# A nanobody against an NtrC family response regulator

The target is a DNA-binding NtrC family response regulator from Amaricoccus, possibly just one domain of it: MKTSLTSLEDILLLEDDALISLDTEDMLLSLGAGRVHVAHSLDEAEGIIARQKLDAAVLDLVIGAARSEDLARRLVEQSMPVIFASGYGDVGAIAEGLEHVPTVRKPYSAQALEAALAAAFSGYKMN

The starting binder is a 119-residue nanobody: QVQLVESGGGLVQPGGSLRLSCAASGFTFSSSQMYWVRQAPGKGPEWLSHMSPSGKSTKYTDSVKGRFTISRDNAKNTLYLQMNSLKPDDTAVYYCVALSYDPFSNAYWGQGTQVTVSS

Predicted structure:
């Protein structure tokens, strides 16, 4: 079962690994994304957010020495669909209030990415 | 091989209750994020509820919040959906969906179970 993602024009991808970002960008475009805005750091992501209307975000949970949870919380509070991507060994608990954010672990299939995005677009509400 | 098998669907009158089960095998259930998704005829899929791997976090869409309860039993590799105060608008095929980590993230869908709410 698939959802249509053709209304998904602009996606933020926060990922510092060049090979992972290229592969994920290709997956997103194949799923129907119009444009993928790649950020390699939280500072780059903030710049994109400030200048670009975004429809969803795929956020590396740990990027360099930083965690993306504060950014994710802000985007979720603005009702943006968000998913996390986690690396091997990322074992810390997801911050309170973000437990509903779909998470894929690297490496991930296009099928997992699609399902996580579909879940993120569901609009879940606080219990 | 991976399997997700839903059961417990059926015909029920408005106001009635049903409990759906989803039996999982072939992947590590206890580390997977789990969802219930329904699809009514002629409509797109509706992702109703999310259950974290540990069971500590549950979320619901507005259409079912307060009426449906998601739960999991990691010892039995089973996901549940308790459905109360059923309405005709709840008529759909109900699917369980797993985001698994075996050995990397993948998504699995069950075959679905029909729920029909009718007088």

The site covers a target strand (Thr103 to Arg105), a helix running from about Gln111, nearby loops and both chain ends. Numbering is sequential along each chain, with no antibody scheme. Every structure and binding outcome here is computed, and none comes from an experiment. Each mutant is built on the reference, meaning the best design so far, and compared with it.

## CDR3 and the neighbouring loops

As a result of Leu99Pro and Tyr101Lys, predicted affinity decreases. In the reference, Leu99 rests on the target's Ala112 and Ala116, and Tyr101 lies against its Arg105. The mutant docks differently, with Pro99 on target Pro107 and Tyr108, and Lys101 only grazing the surface. Proline restricts the backbone and lysine is a poor partner for arginine, so either could be responsible.

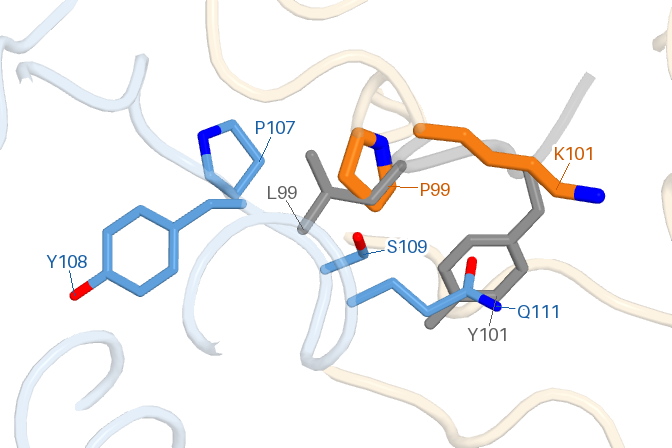
Leu99Pro and Tyr101Lys near target Pro107, Tyr108, Ser109 and Gln111, with the old binder laid onto the new pose (old side chains gray, new ones orange, target blue). Dashes in these pictures mark polar contacts in a single prediction; the discussion ignores those that don't recur across predictions.

When it comes to His50Ser, Ser57Thr and Phe104Tyr, modelled binding gets worse. Thr57 gains a hydrogen bond to target Glu99, but the small Ser50 loses histidine's packing against target His100 and Tyr124. Tyr104 keeps the target's Pro107 while letting go of Tyr108 and Ser109. The lost packing probably outweighs the gains.

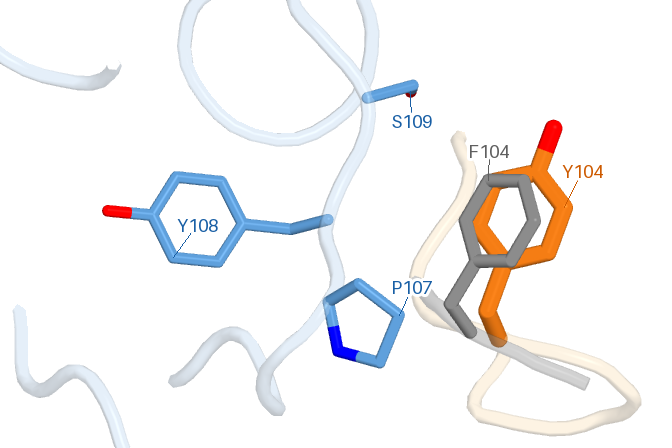
Phe104Tyr beside target Pro107, Tyr108 and Ser109.

With Phe104Ile, Ser105Val and Asn106Gln in place, predicted binding falls sharply. No reliable pose emerges, so only the old contacts offer clues. Ser105 makes hydrogen bonds, mostly through its backbone, with target Arg105, Pro107 and Ser109, and Asn106 also bonds to Ser109. Adjacent beta-branched residues may distort this closely fitted stretch.

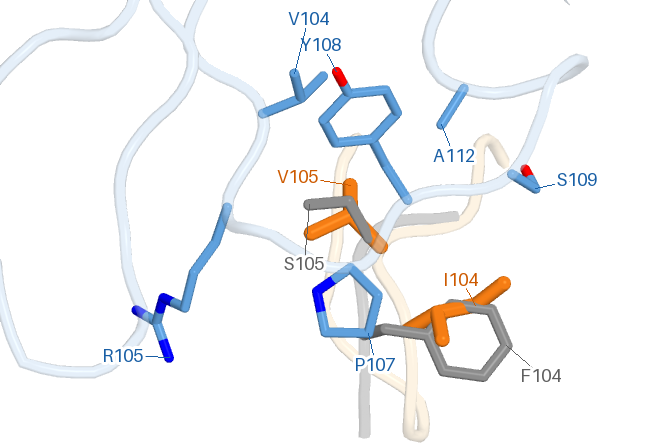
Ser105Val and Phe104Ile with target Arg105, Pro107, Tyr108 and Ser109.

As a result of Gln33Phe, Tyr101His, Phe104His and Ser105Tyr, expected affinity drops steeply, again without a trustworthy pose. Tyrosine may be too large for the place Ser105 occupies against target Val104, Arg105 and Tyr108, though the other replacements could matter as much.

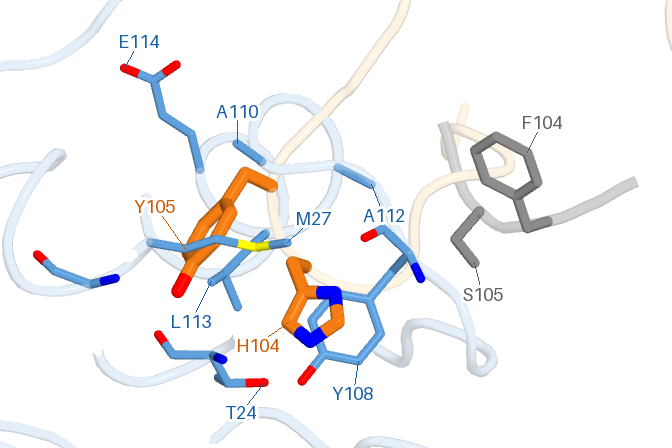
Ser105Tyr and Phe104His laid onto the earlier pose, near target Leu28, Tyr108 and Leu113.

For Tyr35His and Tyr101Asn, predicted binding gets much worse, and the docking is uncertain. Tyr35 covers target Ala119 and Tyr124 in the reference, while Tyr101 meets its Arg105. Both new side chains are smaller and more polar, which plausibly costs packing.

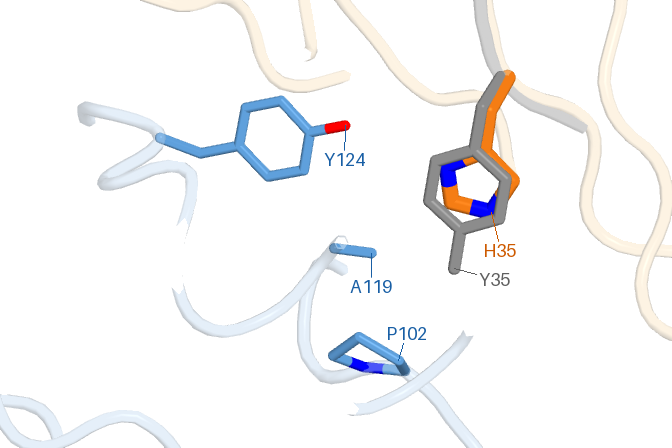
Tyr35His laid onto the earlier pose, with target Pro102, Ala119 and Tyr124.

## CDR2 and the target's loop and tail

With Thr58Ala, Lys59Arg, Tyr101Leu and Asn106Asp in place, predicted binding rises, and this mutant becomes the reference. Arg59 adds a hydrogen bond to target His100 and reaches Asn127, perhaps helped by its broad guanidinium group. Leu101 packs on the target's Val104 as well as Arg105, and bonds to Arg105 through its own backbone. Asp106 keeps the bond to target Ser109.

Ala58 gives up threonine's bond to target Asn127, which now pairs with the backbone of binder Tyr60. Binder Gln33 also gains a bond to the backbone of target Val101, while contacts with target Tyr124 are lost. No single replacement can take the credit.

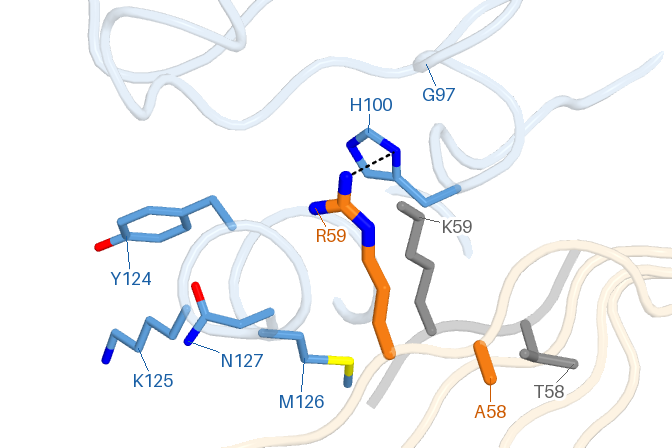
Lys59Arg and Thr58Ala with target His100, Tyr124, Met126 and Asn127.

As a result of Pro53Tyr and Ser57Glu, computed affinity increases, so both carry forward. Neither residue at 53 makes lasting contact. Glu57 still packs on target Glu99, despite their like charges, and adds a hydrogen bond to the backbone of target His100. Binder Gln33 also picks up the backbone of target Thr103. These bonds may offset the repulsion and some lost contact with the target's Asn127.

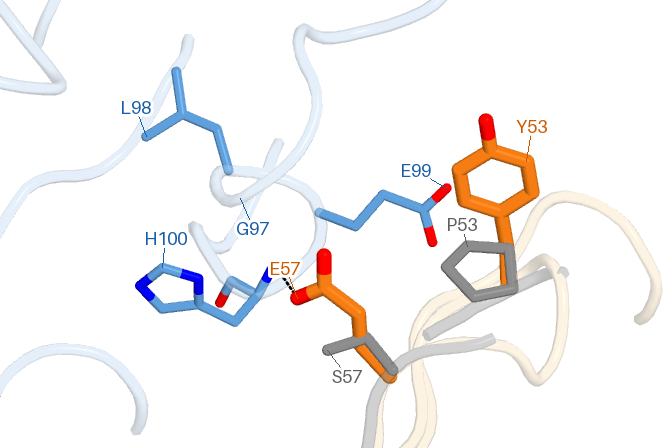
Ser57Glu and Pro53Tyr with target Gly97, Leu98, Glu99 and His100.

Turning to Ser31Asn, Tyr53Pro and Phe104Pro, modelled binding gets better, and this is the new reference. The contacts explain little. Asn31 only brushes target Arg105, the restored Pro53 has no steady partner, and position 104 is off the target both before and after. Binder Ala107 gains packing on target Gln111, while CDR2 loses bonds to target Glu99. Pro104 might steady CDR3, but that is a guess.

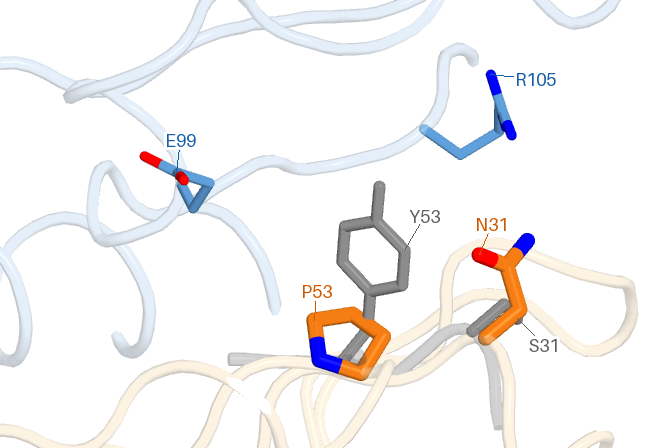
Tyr53Pro and Ser31Asn with target Glu99 and Arg105.

## CDR3 around target Tyr88 and Ser109

With Pro103Val and Ser105Ala in place, predicted binding falls a long way. The reference holds target Tyr88 between packing from Pro103 and a hydrogen bond from Ser105. Val103 moves to target Arg105, and Ala105, lacking a hydroxyl, keeps only its packing on that arginine. Releasing Tyr88 is a likely cause.

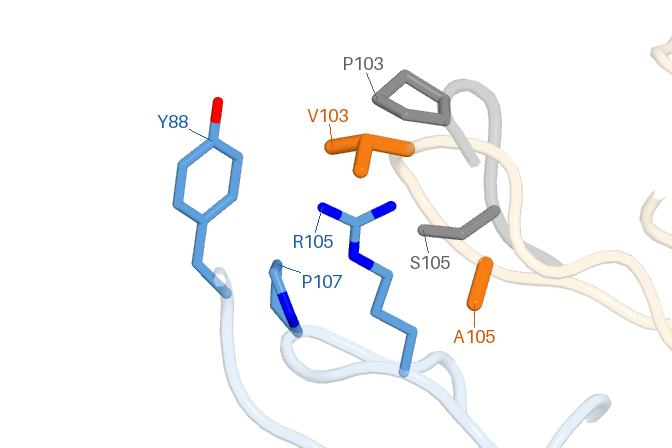
Ser105Ala and Pro103Val with target Tyr88, Arg105 and Pro107.

As a result of Arg59Lys and Asp106Ser, expected affinity decreases greatly. Lys59 still packs on target His100 and Met126, but bonds to Asn127 instead of His100. The shorter Ser106 loses the bond to target Ser109, and neighbouring Ala107 loses its packing on target Gln111. New CDR2 bonds to target Glu99 evidently do not compensate.

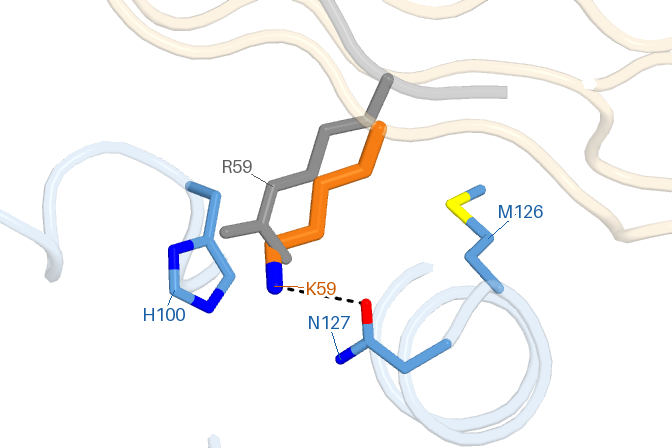
Arg59Lys with target His100, Met126 and Asn127.

When it comes to Pro103Asp and Asp106Ser, predicted binding gets far worse. Asp103 gives up proline's nonpolar contact with target Tyr88. Ser106 again misses target Ser109, and Ala107 again loses its packing on target Gln111. The repeat suggests that Asp106 helps seat this end of the loop, although serine is never tested alone.

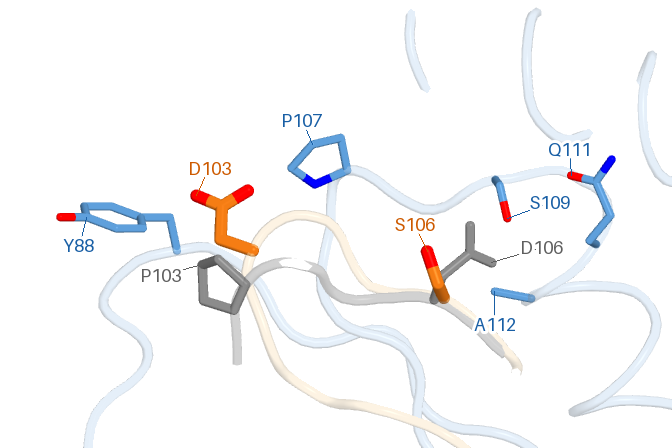
Asp106Ser and Pro103Asp with target Tyr88, Pro107, Ser109 and Gln111.

## The target's strand and helix

With Glu57Gln, Leu101Glu, Pro103Gly and Asp106Arg in place, computed binding falls heavily. Gln57 removes the like-charge pairing with target Glu99 and bonds to the His100 backbone, but CDR3 loses much of its hold. Leu101 spans target Thr103, Val104 and Arg105, whereas Glu101 keeps only Thr103 and forms no salt bridge to the arginine. Gly103 leaves target Tyr88, and the long Arg106 makes no bond to target Ser109.

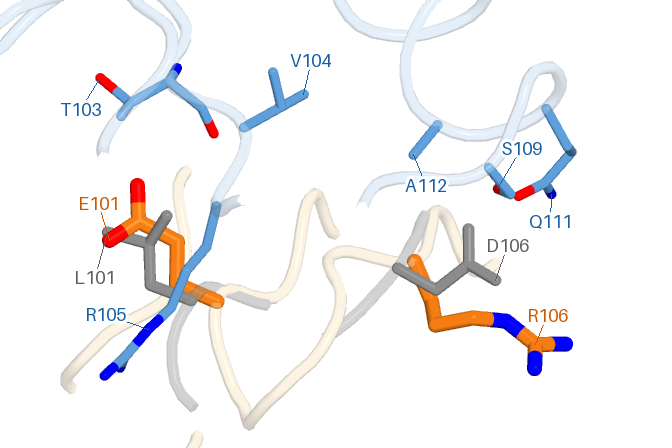
Leu101Glu and Asp106Arg with target Thr103, Val104, Arg105 and Ser109.

As a result of Leu99Arg, Leu101Val, Asp106Glu and Ala107Phe, predicted affinity decreases sharply. The pose shifts. Arg99 leaves the target's Pro102 and Ala116, Phe107 leaves its Gln111 and Ala112, and both land on its Ala119. Val101 and Glu106 have no stable partners, and binder Gln33 loses bonds to the target backbone. The extra bulk at 99 and 107 may push the binder out of position, so Glu106 could be missing its bond for reasons other than length.

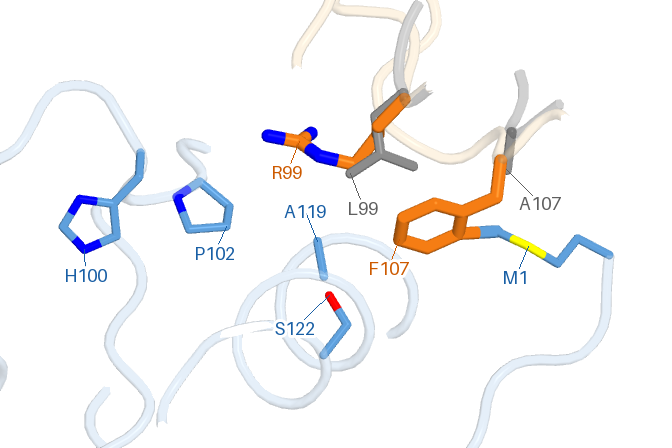
Leu99Arg and Ala107Phe near target Pro102, Ala119 and Ser122, with the old binder laid onto the new pose.

For Gln33Glu, Glu57Ser, Arg59Lys and Leu101Phe, modelled binding gets much worse. Gln33 bonds to the backbone of target Glu99, Val101 and Thr103, but Glu33 makes no lasting contact, perhaps because a carboxylate cannot donate hydrogen bonds as an amide does. Lys59 again lacks the bond to target His100, and Ser57 only skims target Glu99. Phe101 stays on the strand but loses target Val104 and the backbone bond to Arg105.

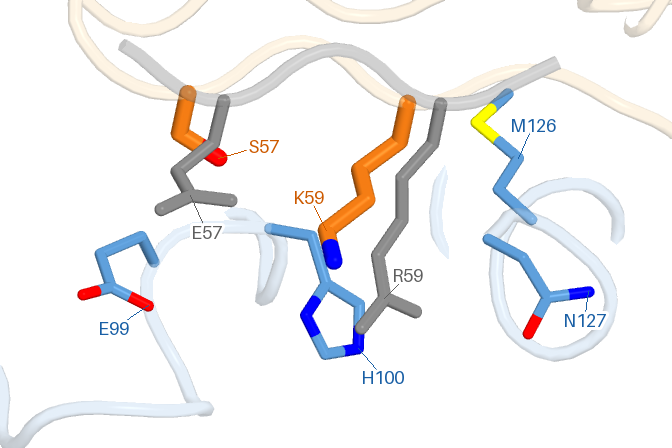
Arg59Lys and Glu57Ser with target Glu99, His100, Met126 and Asn127.

With Tyr35Asn, Glu57Val, Leu101Ile and Ala107Leu in place, expected binding falls steeply. The complex has no dependable pose, so the cause is unclear. Asparagine offers less surface than Tyr35 for covering target Ala119, and leucine may crowd the place where Ala107 meets target Gln111 and Ala112.

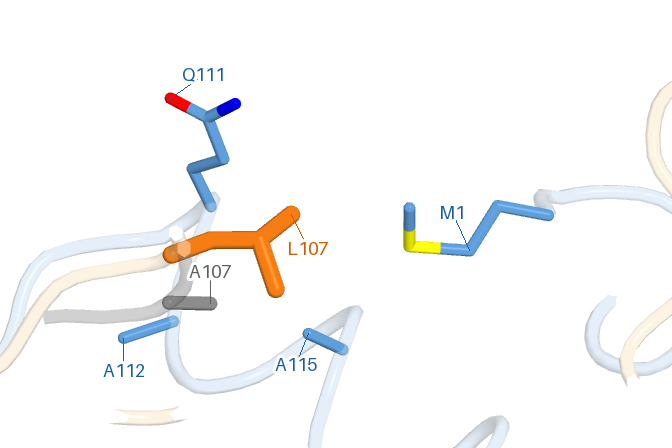
Ala107Leu with target Met1, Gln111, Ala112 and Ala115.

As a result of Tyr35Ile, Leu101Ile and Ser105Asn, predicted affinity decreases greatly. Ile35 makes only glancing contact with the target helix. Ile101 keeps packing on target Arg105 but loses Thr103, Val104 and the backbone bond, suggesting that where the side chain branches matters as well as how hydrophobic it is. Asn105 trades the bond to target Tyr88 for one to the backbone of target Pro107.

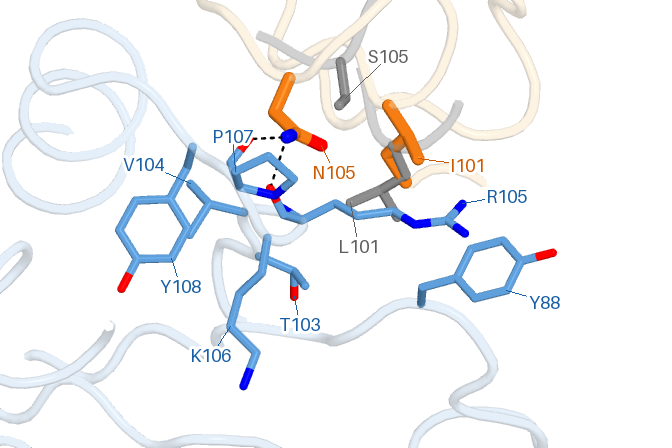
Ser105Asn and Leu101Ile with target Tyr88, Thr103, Val104, Arg105 and Pro107.

## The whole interface

The best design is the reference established by Ser31Asn, Tyr53Pro and Phe104Pro. It differs from the start by Ser31Asn, Ser57Glu, Thr58Ala, Lys59Arg, Tyr101Leu, Phe104Pro and Asn106Asp. It is predicted to bind far better than the start, with a confidently modelled interface.

Its sequence is: QVQLVESGGGLVQPGGSLRLSCAASGFTFSNSQMYWVRQAPGKGPEWLSHMSPSGKEARYTDSVKGRFTISRDNAKNTLYLQMNSLKPDDTAVYYCVALSLDPPSDAYWGQGTQVTVSS

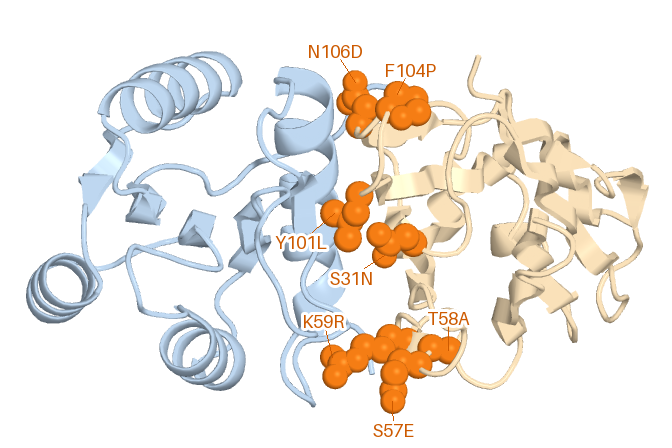
The final complex, with the target pale blue, the binder pale orange and side chains that differ from the start as orange spheres.

Every mutant combines replacements, so the preferences at individual positions are inferences. Along the target's strand and the loop before it, the predictions favor Leu101 for packing and a backbone hydrogen bond, and the amide of Gln33 for bonding to the target backbone. They favor Arg59, which bonds to target His100 where lysine does not, with His50 packing on the same residue.

The target's alanine-rich helix appears to suit nonpolar and aromatic cover from the binder's Tyr35, Trp47 and Leu99, with a small Ala107 close against it. Target Tyr88 is best served by Pro103 and the hydroxyl of Ser105. Target Ser109 takes a hydrogen bond from Asp106, as it does from the similarly sized asparagine. Framework residues, left unchanged throughout, hold the target's chain ends.

The predictions argue against bulk at binder positions 105 and 107, charge at 33, 99 or 101, beta-branching at 101, and smaller side chains at 35. They also give no support to trading the CDR3 contacts for extra bonds to target Glu99, since those bonds repeatedly appear in mutants expected to bind much more weakly.